# Designing a minibinder against a Bacillales acyl-CoA thioesterase

The target is an acyl-CoA thioesterase from Bacillales, or possibly one domain of it.

Target sequence: MECKSQMVVPFGDTDAAQIVYYPNYYRYMDQATHDMFKKSGLSLKALQNERQIIVPLVEATCKFKTSLQHEDIVTIHSTIERAEGKVFHIRHEFKKEGDVLVAIGQEVRAWVSIAQESPKAIEIPETIKRKMKGMDE

Starting binder, 65 residues: RSRFSEALFFLLSSFPIPPAGRGDSTLRIVFDWANKKIEVTVDDKELDVSDELIDRFFAFYERFR

The site combines a helical surface, including target Y22, P23, Y26, R27 and D30, with a strand running from V58 to F64 and the neighbouring loops. The binder meets it with its first helix, a loop and its first strand.

All structures and outcomes here are computed, and none has been tested by experiment. Each variant is compared with the parent sequence, meaning the best design up to that point. Substitutions always refer to the binder.

## 1. V40I and F64L

Binder V40, in the second strand, and binder F64, in the second helix, make no lasting contact with the target. What's the likely effect of V40I with F64L?

Likely a gain in binding, and this variant becomes the parent sequence. Neither new residue engages the target either, so contacts do not explain the result. One or both may improve the binder's internal packing.

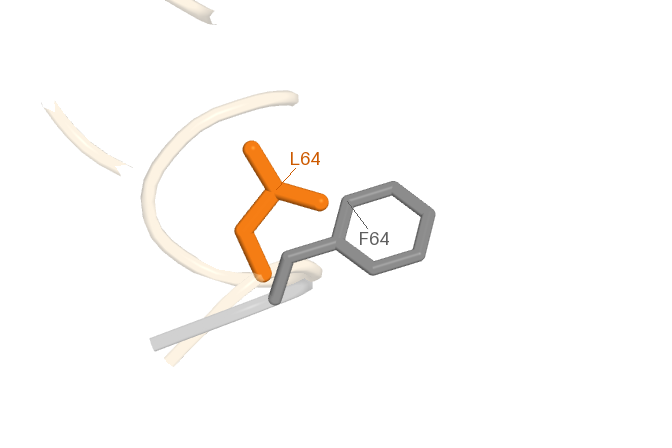
Binder F64L, with no target residue near enough to draw; in all close-ups the old side chain is gray, the new one orange and target residues blue. Dashes in these pictures mark polar contacts in a single prediction; the text goes by what most predictions agree on, which may be fewer bonds.

## 2. P19V and R22M

In the binder's loop, P19 rests against target Y22 and R22 against target I19. In which direction do P19V and R22M push predicted binding?

Upward, and both are kept. Binder V19 reaches target F64 as well as Y22, while binder M22 only grazes F64. A branched hydrophobic side chain plausibly suits these aromatic rings, though the credit cannot be divided between the substitutions.

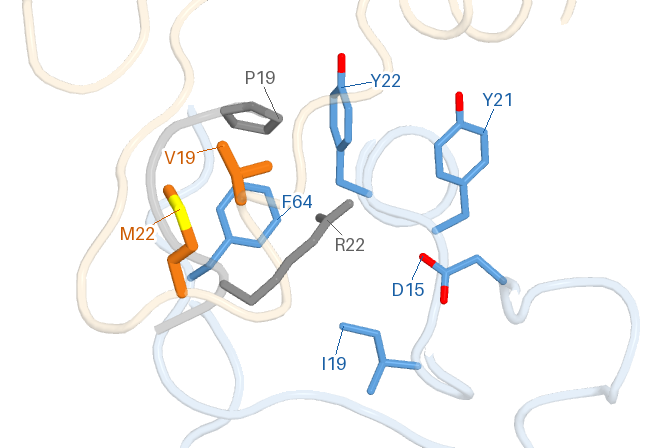
Binder R22M and P19V with target D15, I19, Y21, Y22 and F64.

## 3. S13A

Binder S13, in the first helix, lightly brushes target Y21 and P23. Which bin does S13A fall into: stronger binder, weaker binder, or no change?

Weaker binder, by prediction, so serine stays. Alanine brushes the same residues, and binder I17 gains contact with target Y22. The substitution removes a hydroxyl group, but the contacts do not show why that should cost anything.

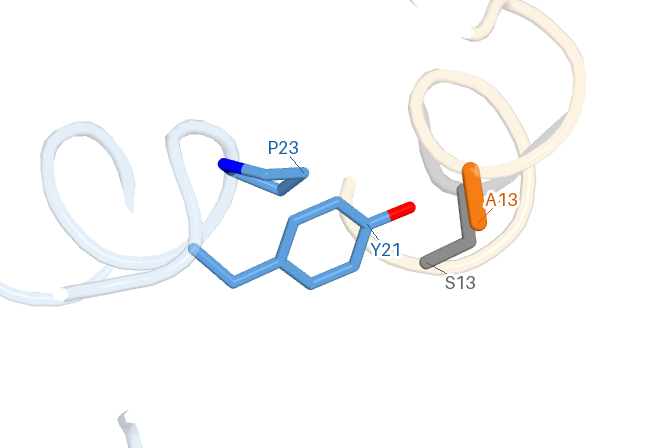
Binder S13A with target Y21 and P23.

## 4. G23K

Binder G23 lies in the loop before the first strand, only just reaching target F64. What's the verdict on G23K?

Favourable: modelled binding improves, and K23 joins the parent sequence. The lysine makes light contact with target F64 and K65. Attraction between charges is an unlikely explanation, since both lysines are positive. Replacing glycine may instead steady the loop or add a little contact surface.

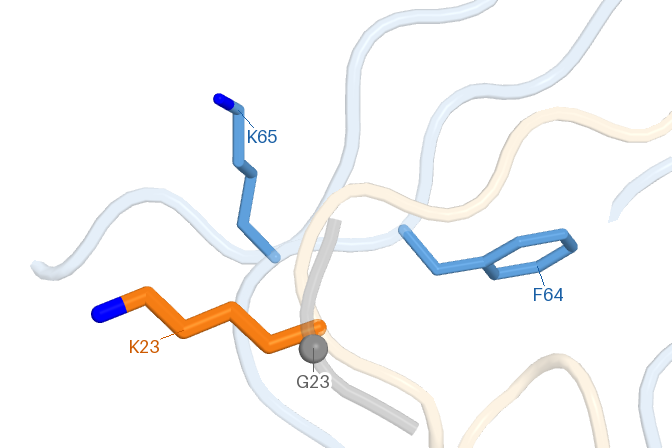
Binder G23K with target F64 and K65.

## 5. L12M and S13L

Binder L12 nestles among target Y22, P23 and Y26, with its backbone hydrogen-bonded to Y22. Binder S13 skims target Y21 and P23. True or false: relative to the parent sequence, L12M with S13L would favour binding.

False; the pair is predicted to disfavour binding strongly and is discarded. M12 keeps leucine's contacts, and L13 settles against target Y21, which binder F9 no longer touches. The larger residue at 13 may displace F9, or flexible methionine may fit less snugly than leucine.

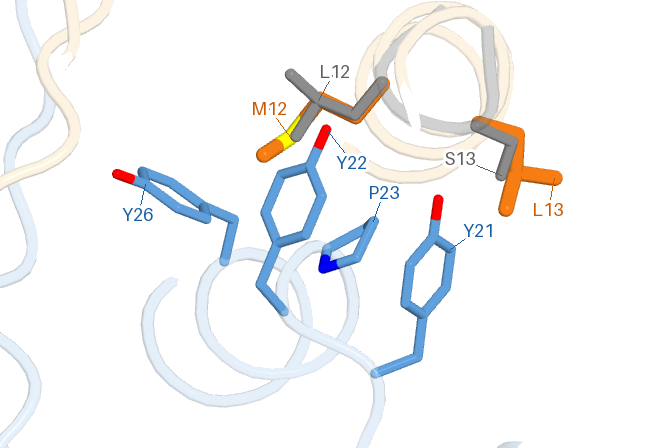
Binder L12M and S13L with target Y21, Y22, P23 and Y26.

## 6. L12R, S13A and R28F

Binder L12 sits against target Y22, P23 and Y26, and S13 grazes target Y21 and P23. In the first strand, binder R28 forms a salt bridge with target E59. What's the likely effect of L12R, S13A and R28F together?

Likely a large loss in binding, so none is kept. The complex cannot be modelled reliably, which leaves the new contacts unknown. Arginine would bring charge into a hydrophobic patch, phenylalanine cannot form the salt bridge, and S13A was unfavourable alone. Any of these could contribute.

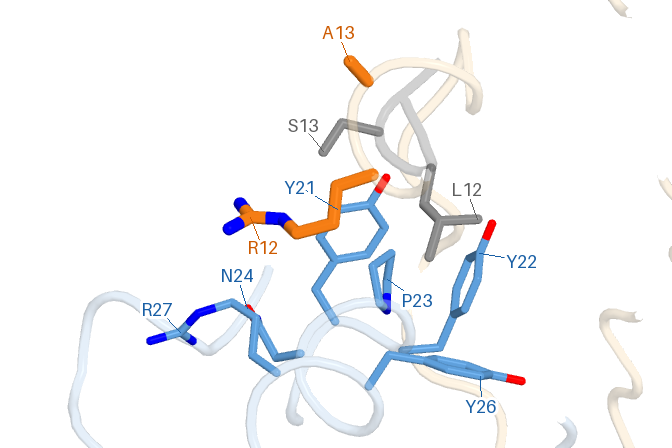
Binder L12R and S13A with target Y21, Y22, P23, N24, Y26 and R27.

## 7. K23W and I29Y

Binder K23 lightly touches target F64 and K65. In the first strand, binder I29 leans on target Y26 and pairs its backbone with target A60. In which direction do K23W and I29Y push predicted binding?

Sharply downward, and the parent sequence stands. W23 spreads across target I19 and F64 through S67, and Y29 keeps isoleucine's contacts. However, binder V19 loses target F64, and binder A20 loses target Y22 and F64. The bulky rings may force the loop to rearrange, at a cost that added contact does not repay.

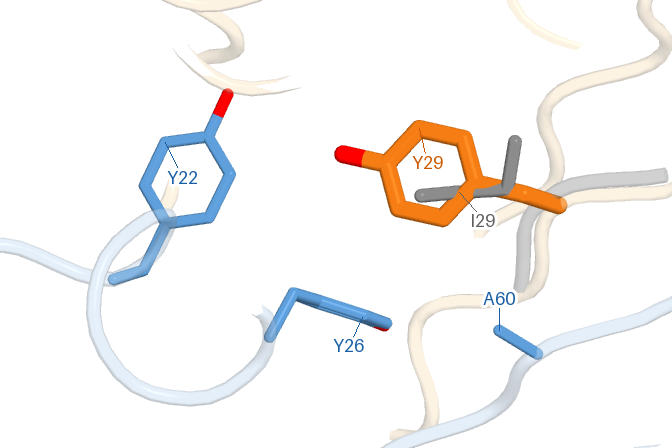
Binder I29Y with target Y22, Y26 and A60.

## 8. F4H, A20I and V30G

Binder F4, in the first helix, touches target L57. Loop residue A20 lies against target Y22 and F64, and strand residue V30 against target E59. Sort F4H with A20I and V30G: stronger binder, weaker binder, or no change?

A much weaker binder in the prediction, and it is dropped. H4 shifts to target P56, I20 merely skirts target A17 and I19, and G30 has little contact with target V58 and E59. Isoleucine may be too large for alanine's niche, and glycine tends to destabilise strands, but no single cause is isolated.

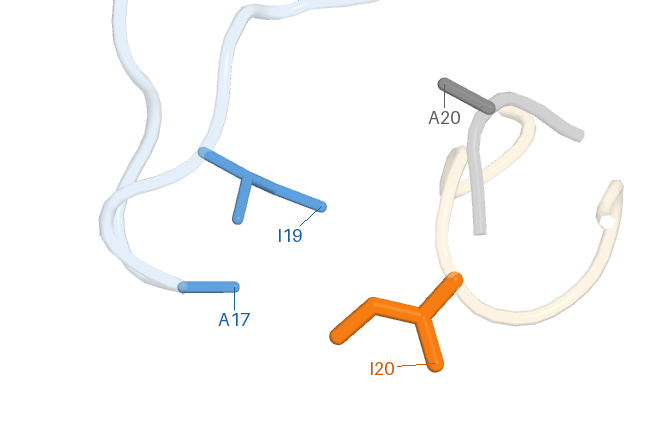
Binder A20I with target A17 and I19, the old binder laid onto the new pose.

## 9. S5A, T26I and I29V

Binder S5, in the first helix, touches target D30. In the strand, binder T26 grazes target T61, C62 and K63, while I29 contacts target Y26 and pairs with A60. What's the verdict on S5A, T26I and I29V together?

Favourable, with stronger predicted binding, and all three carry forward. A5 still touches target D30, I26 lies along target K63, and V29 keeps the backbone pairing but releases target Y26. Binder L8 now meets that tyrosine, and S13 meets target Y21. Alanine's helix preference, isoleucine's fit against the lysine's hydrocarbon stem, or room freed by valine could each help.

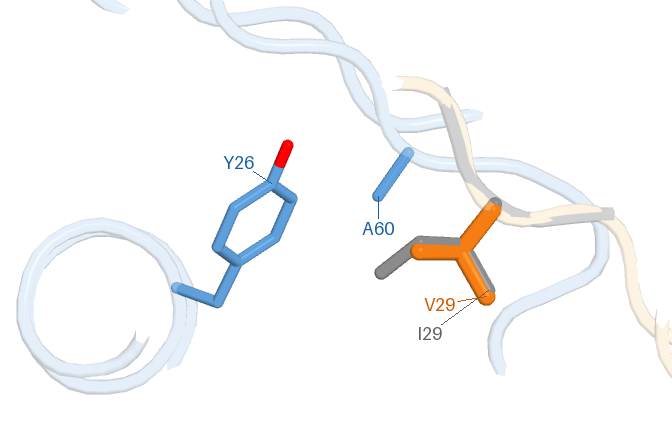
Binder I29V with target Y26 and A60.

## 10. F9Y and S13A

Binder F9, in the first helix, contacts target Y21, P23, N24 and R27, and binder S13 contacts target Y21. True or false: F9Y with S13A would favour binding.

False; predicted binding is essentially unaffected, and the parent sequence is retained. Y9 keeps all of those partners except Y21, which now hydrogen-bonds to the backbone of binder A13. S13A was unfavourable alone in an earlier parent, so its effect appears to depend on context.

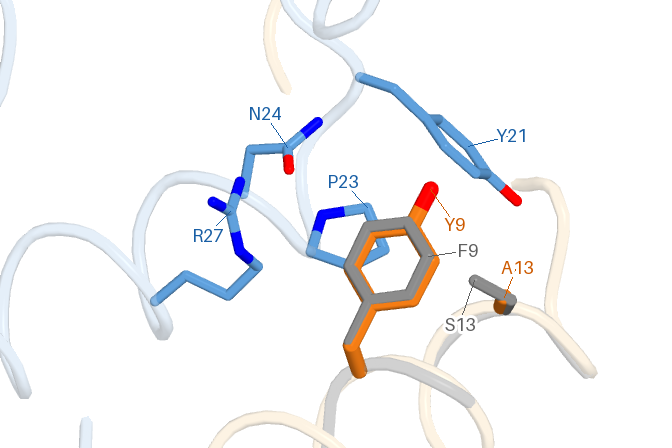
Binder F9Y and S13A with target Y21, P23, N24 and R27.

## 11. R1D and S13A

Binder R1, at the chain's start, lies near the similarly charged target R27, and binder S13 rests on target Y21. What's the likely effect of R1D with S13A?

Likely a large loss in binding, and both are rejected. The backbone of D1 hydrogen-bonds to target H34, and A13 still touches target Y21. Elsewhere, binder S2 loses its hydrogen bond to target D30, V19 loses target F64, and A20 loses target Y22. These shifts may outweigh any relief of charge repulsion, though either substitution could be responsible.

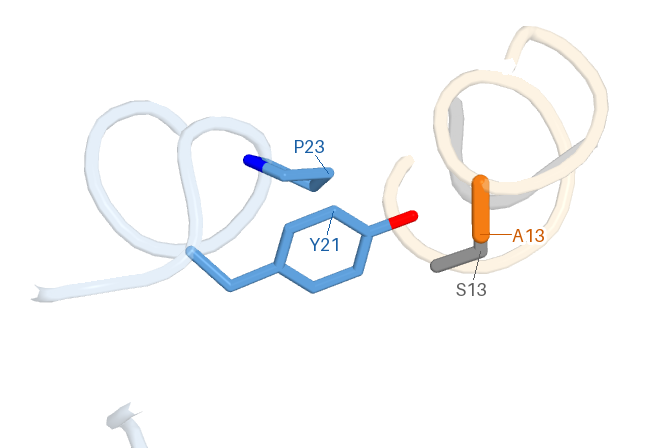
Binder S13A with target Y21 and P23.

## 12. L27S

Binder L27, in the first strand, fits against target Y22 and Y26. Its backbone hydrogen-bonds to target Y26 and pairs with target C62. In which direction does L27S push predicted binding?

Steeply downward, so leucine stays. Serine keeps these partners and even adds a hydrogen bond to target Y26, while binder R28 loses its packing against target E59. A small polar side chain probably cannot replace the hydrophobic bulk that leucine buries against the tyrosines.

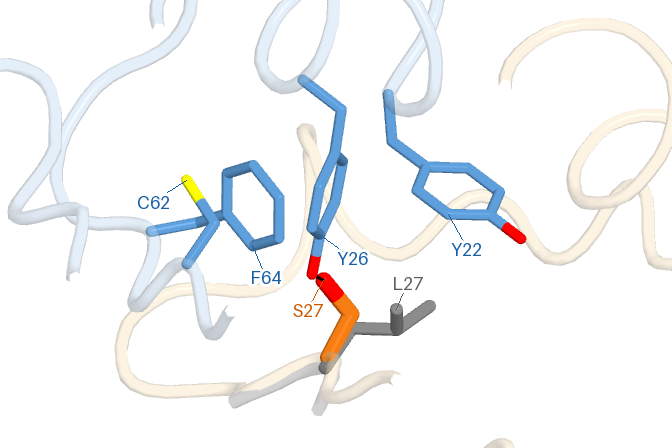
Binder L27S with target Y22, Y26, C62 and F64.

## 13. R3I, F4M and F9Y

In the first helix, binder R3 has no persistent target partner, F4 touches target L57, and F9 spans target Y21, P23, N24 and R27. Where does R3I with F4M and F9Y belong: stronger binder, weaker binder, or no change?

No real change is predicted, and the variant is not adopted. I3 stays clear of the target, M4 still meets target L57, and Y9 keeps its partners apart from N24. Binder S13 loses target Y21. Methionine and tyrosine seem adequate stand-ins, unless opposing effects cancel.

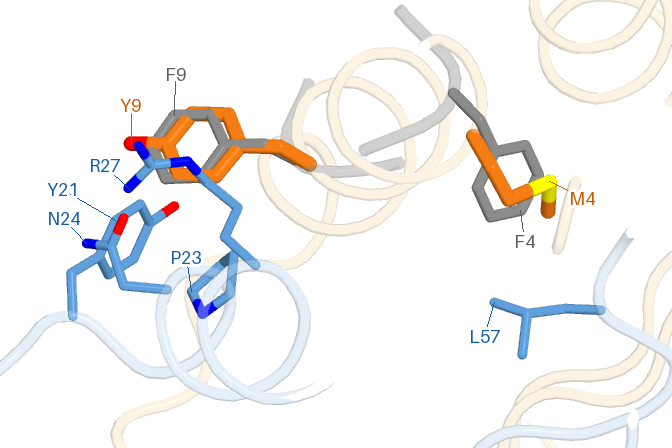
Binder F9Y and F4M with target Y21, P23, N24, R27 and L57.

## 14. F10N

Binder F10 sits in the first helix and makes no consistent contact with the target. What's the verdict on F10N?

Unfavourable, with weaker predicted binding, so phenylalanine remains. Asparagine does not engage the target either, leaving no explanation in the contacts. The ring may support the binder's fold, and asparagine is a comparatively poor helix former.

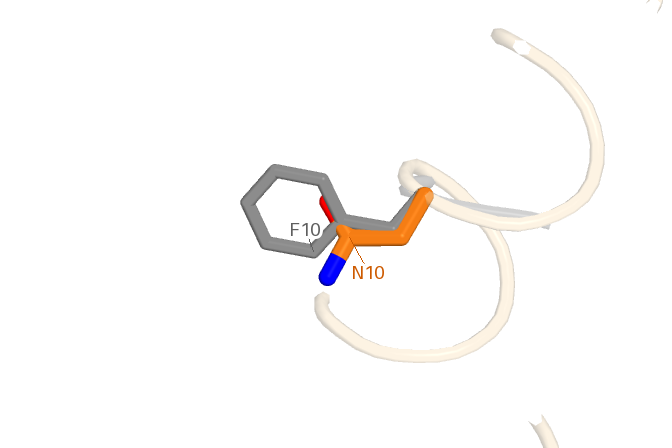
Binder F10N, with no target residue near enough to draw.

## 15. F9Y and I17L

Binder F9 lies against target Y21, P23, N24 and R27, while loop residue I17 just brushes target Y22. True or false: F9Y with I17L would favour binding.

False; computed binding is about the same, and the parent sequence holds. Y9 preserves phenylalanine's contacts and L17 sits more firmly against target Y22, but binder S13 loses target Y21. Both substitutions are conservative, and the small gains and losses may balance.

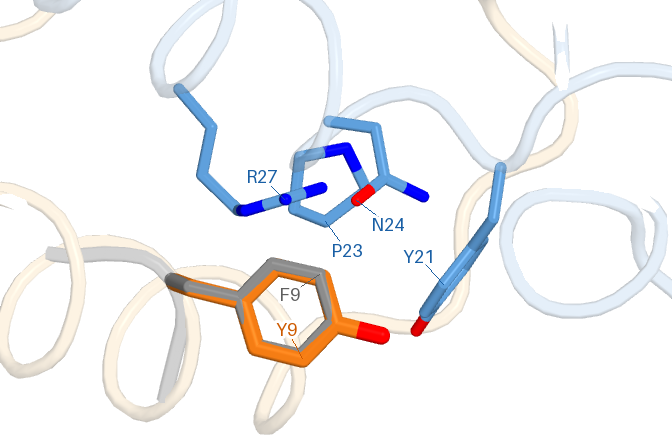
Binder F9Y with target Y21, P23, N24 and R27.

## 16. L12Q and I26G

Binder L12 occupies the patch formed by target Y22, P23 and Y26, and binder I26 lies along target K63. What's the likely effect of L12Q with I26G?

Likely a large loss in binding, and neither is kept. No dependable bound arrangement emerges, so new contacts cannot be assigned. Glutamine would put a polar amide against hydrophobic rings, and glycine could loosen the strand that pairs with the target. Either or both may be the cause.

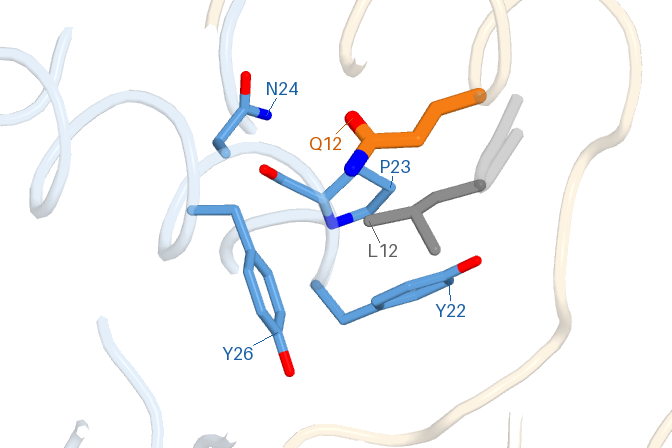
Binder L12Q with target Y22, P23, N24 and Y26.

## What the predictions favour

The best design is variant 9, carrying S5A, P19V, R22M, G23K, T26I, I29V, V40I and F64L. Its interface is modelled with confidence, and it is predicted to bind far better than the starting design.

Final sequence: RSRFAEALFFLLSSFPIPVAGMKDSILRVVFDWANKKIEITVDDKELDVSDELIDRFFAFYERLR

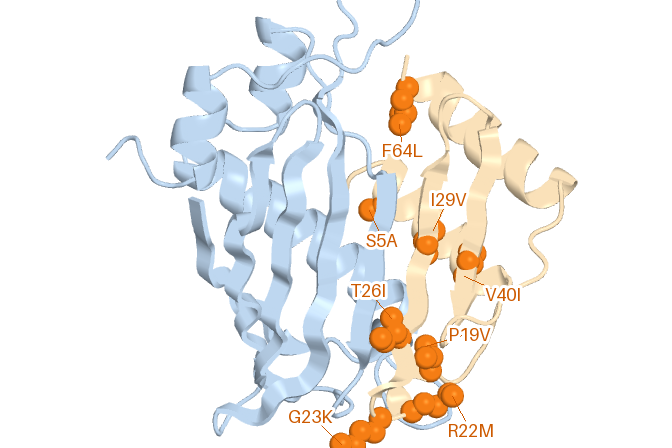
The final complex, with the target pale blue, the binder pale orange and side chains that differ from the start as orange spheres.

The predictions favour a binder strand that pairs with the backbone of target V58, A60, C62 and F64, together with hydrophobic cover for target Y22 and Y26. Binder L27 has the clearest support, since serine alone there is very costly. Leucine also looks preferable at binder 12, although every replacement came with other substitutions.

Around this core, the favoured binder has phenylalanine or tyrosine at 9, phenylalanine or methionine at 4, compact V19 and A20 against target Y22 and F64, and lysine rather than glycine at 23. Branched side chains occupy binder 26, 29 and 30, and F31 and W33 cover target P56 to V58. Binder D24 and R28 form salt bridges with target K65 and E59. Serine is the safest choice at binder 13, and F10 is worth keeping despite lying off the interface.

The predictions argue against polar residues at binder 27 and, less conclusively, against polar residues at 12, glycine in the pairing strand, and added bulk at 13, 20, 23 or 29. An extra contact or hydrogen bond does not by itself mean stronger predicted binding.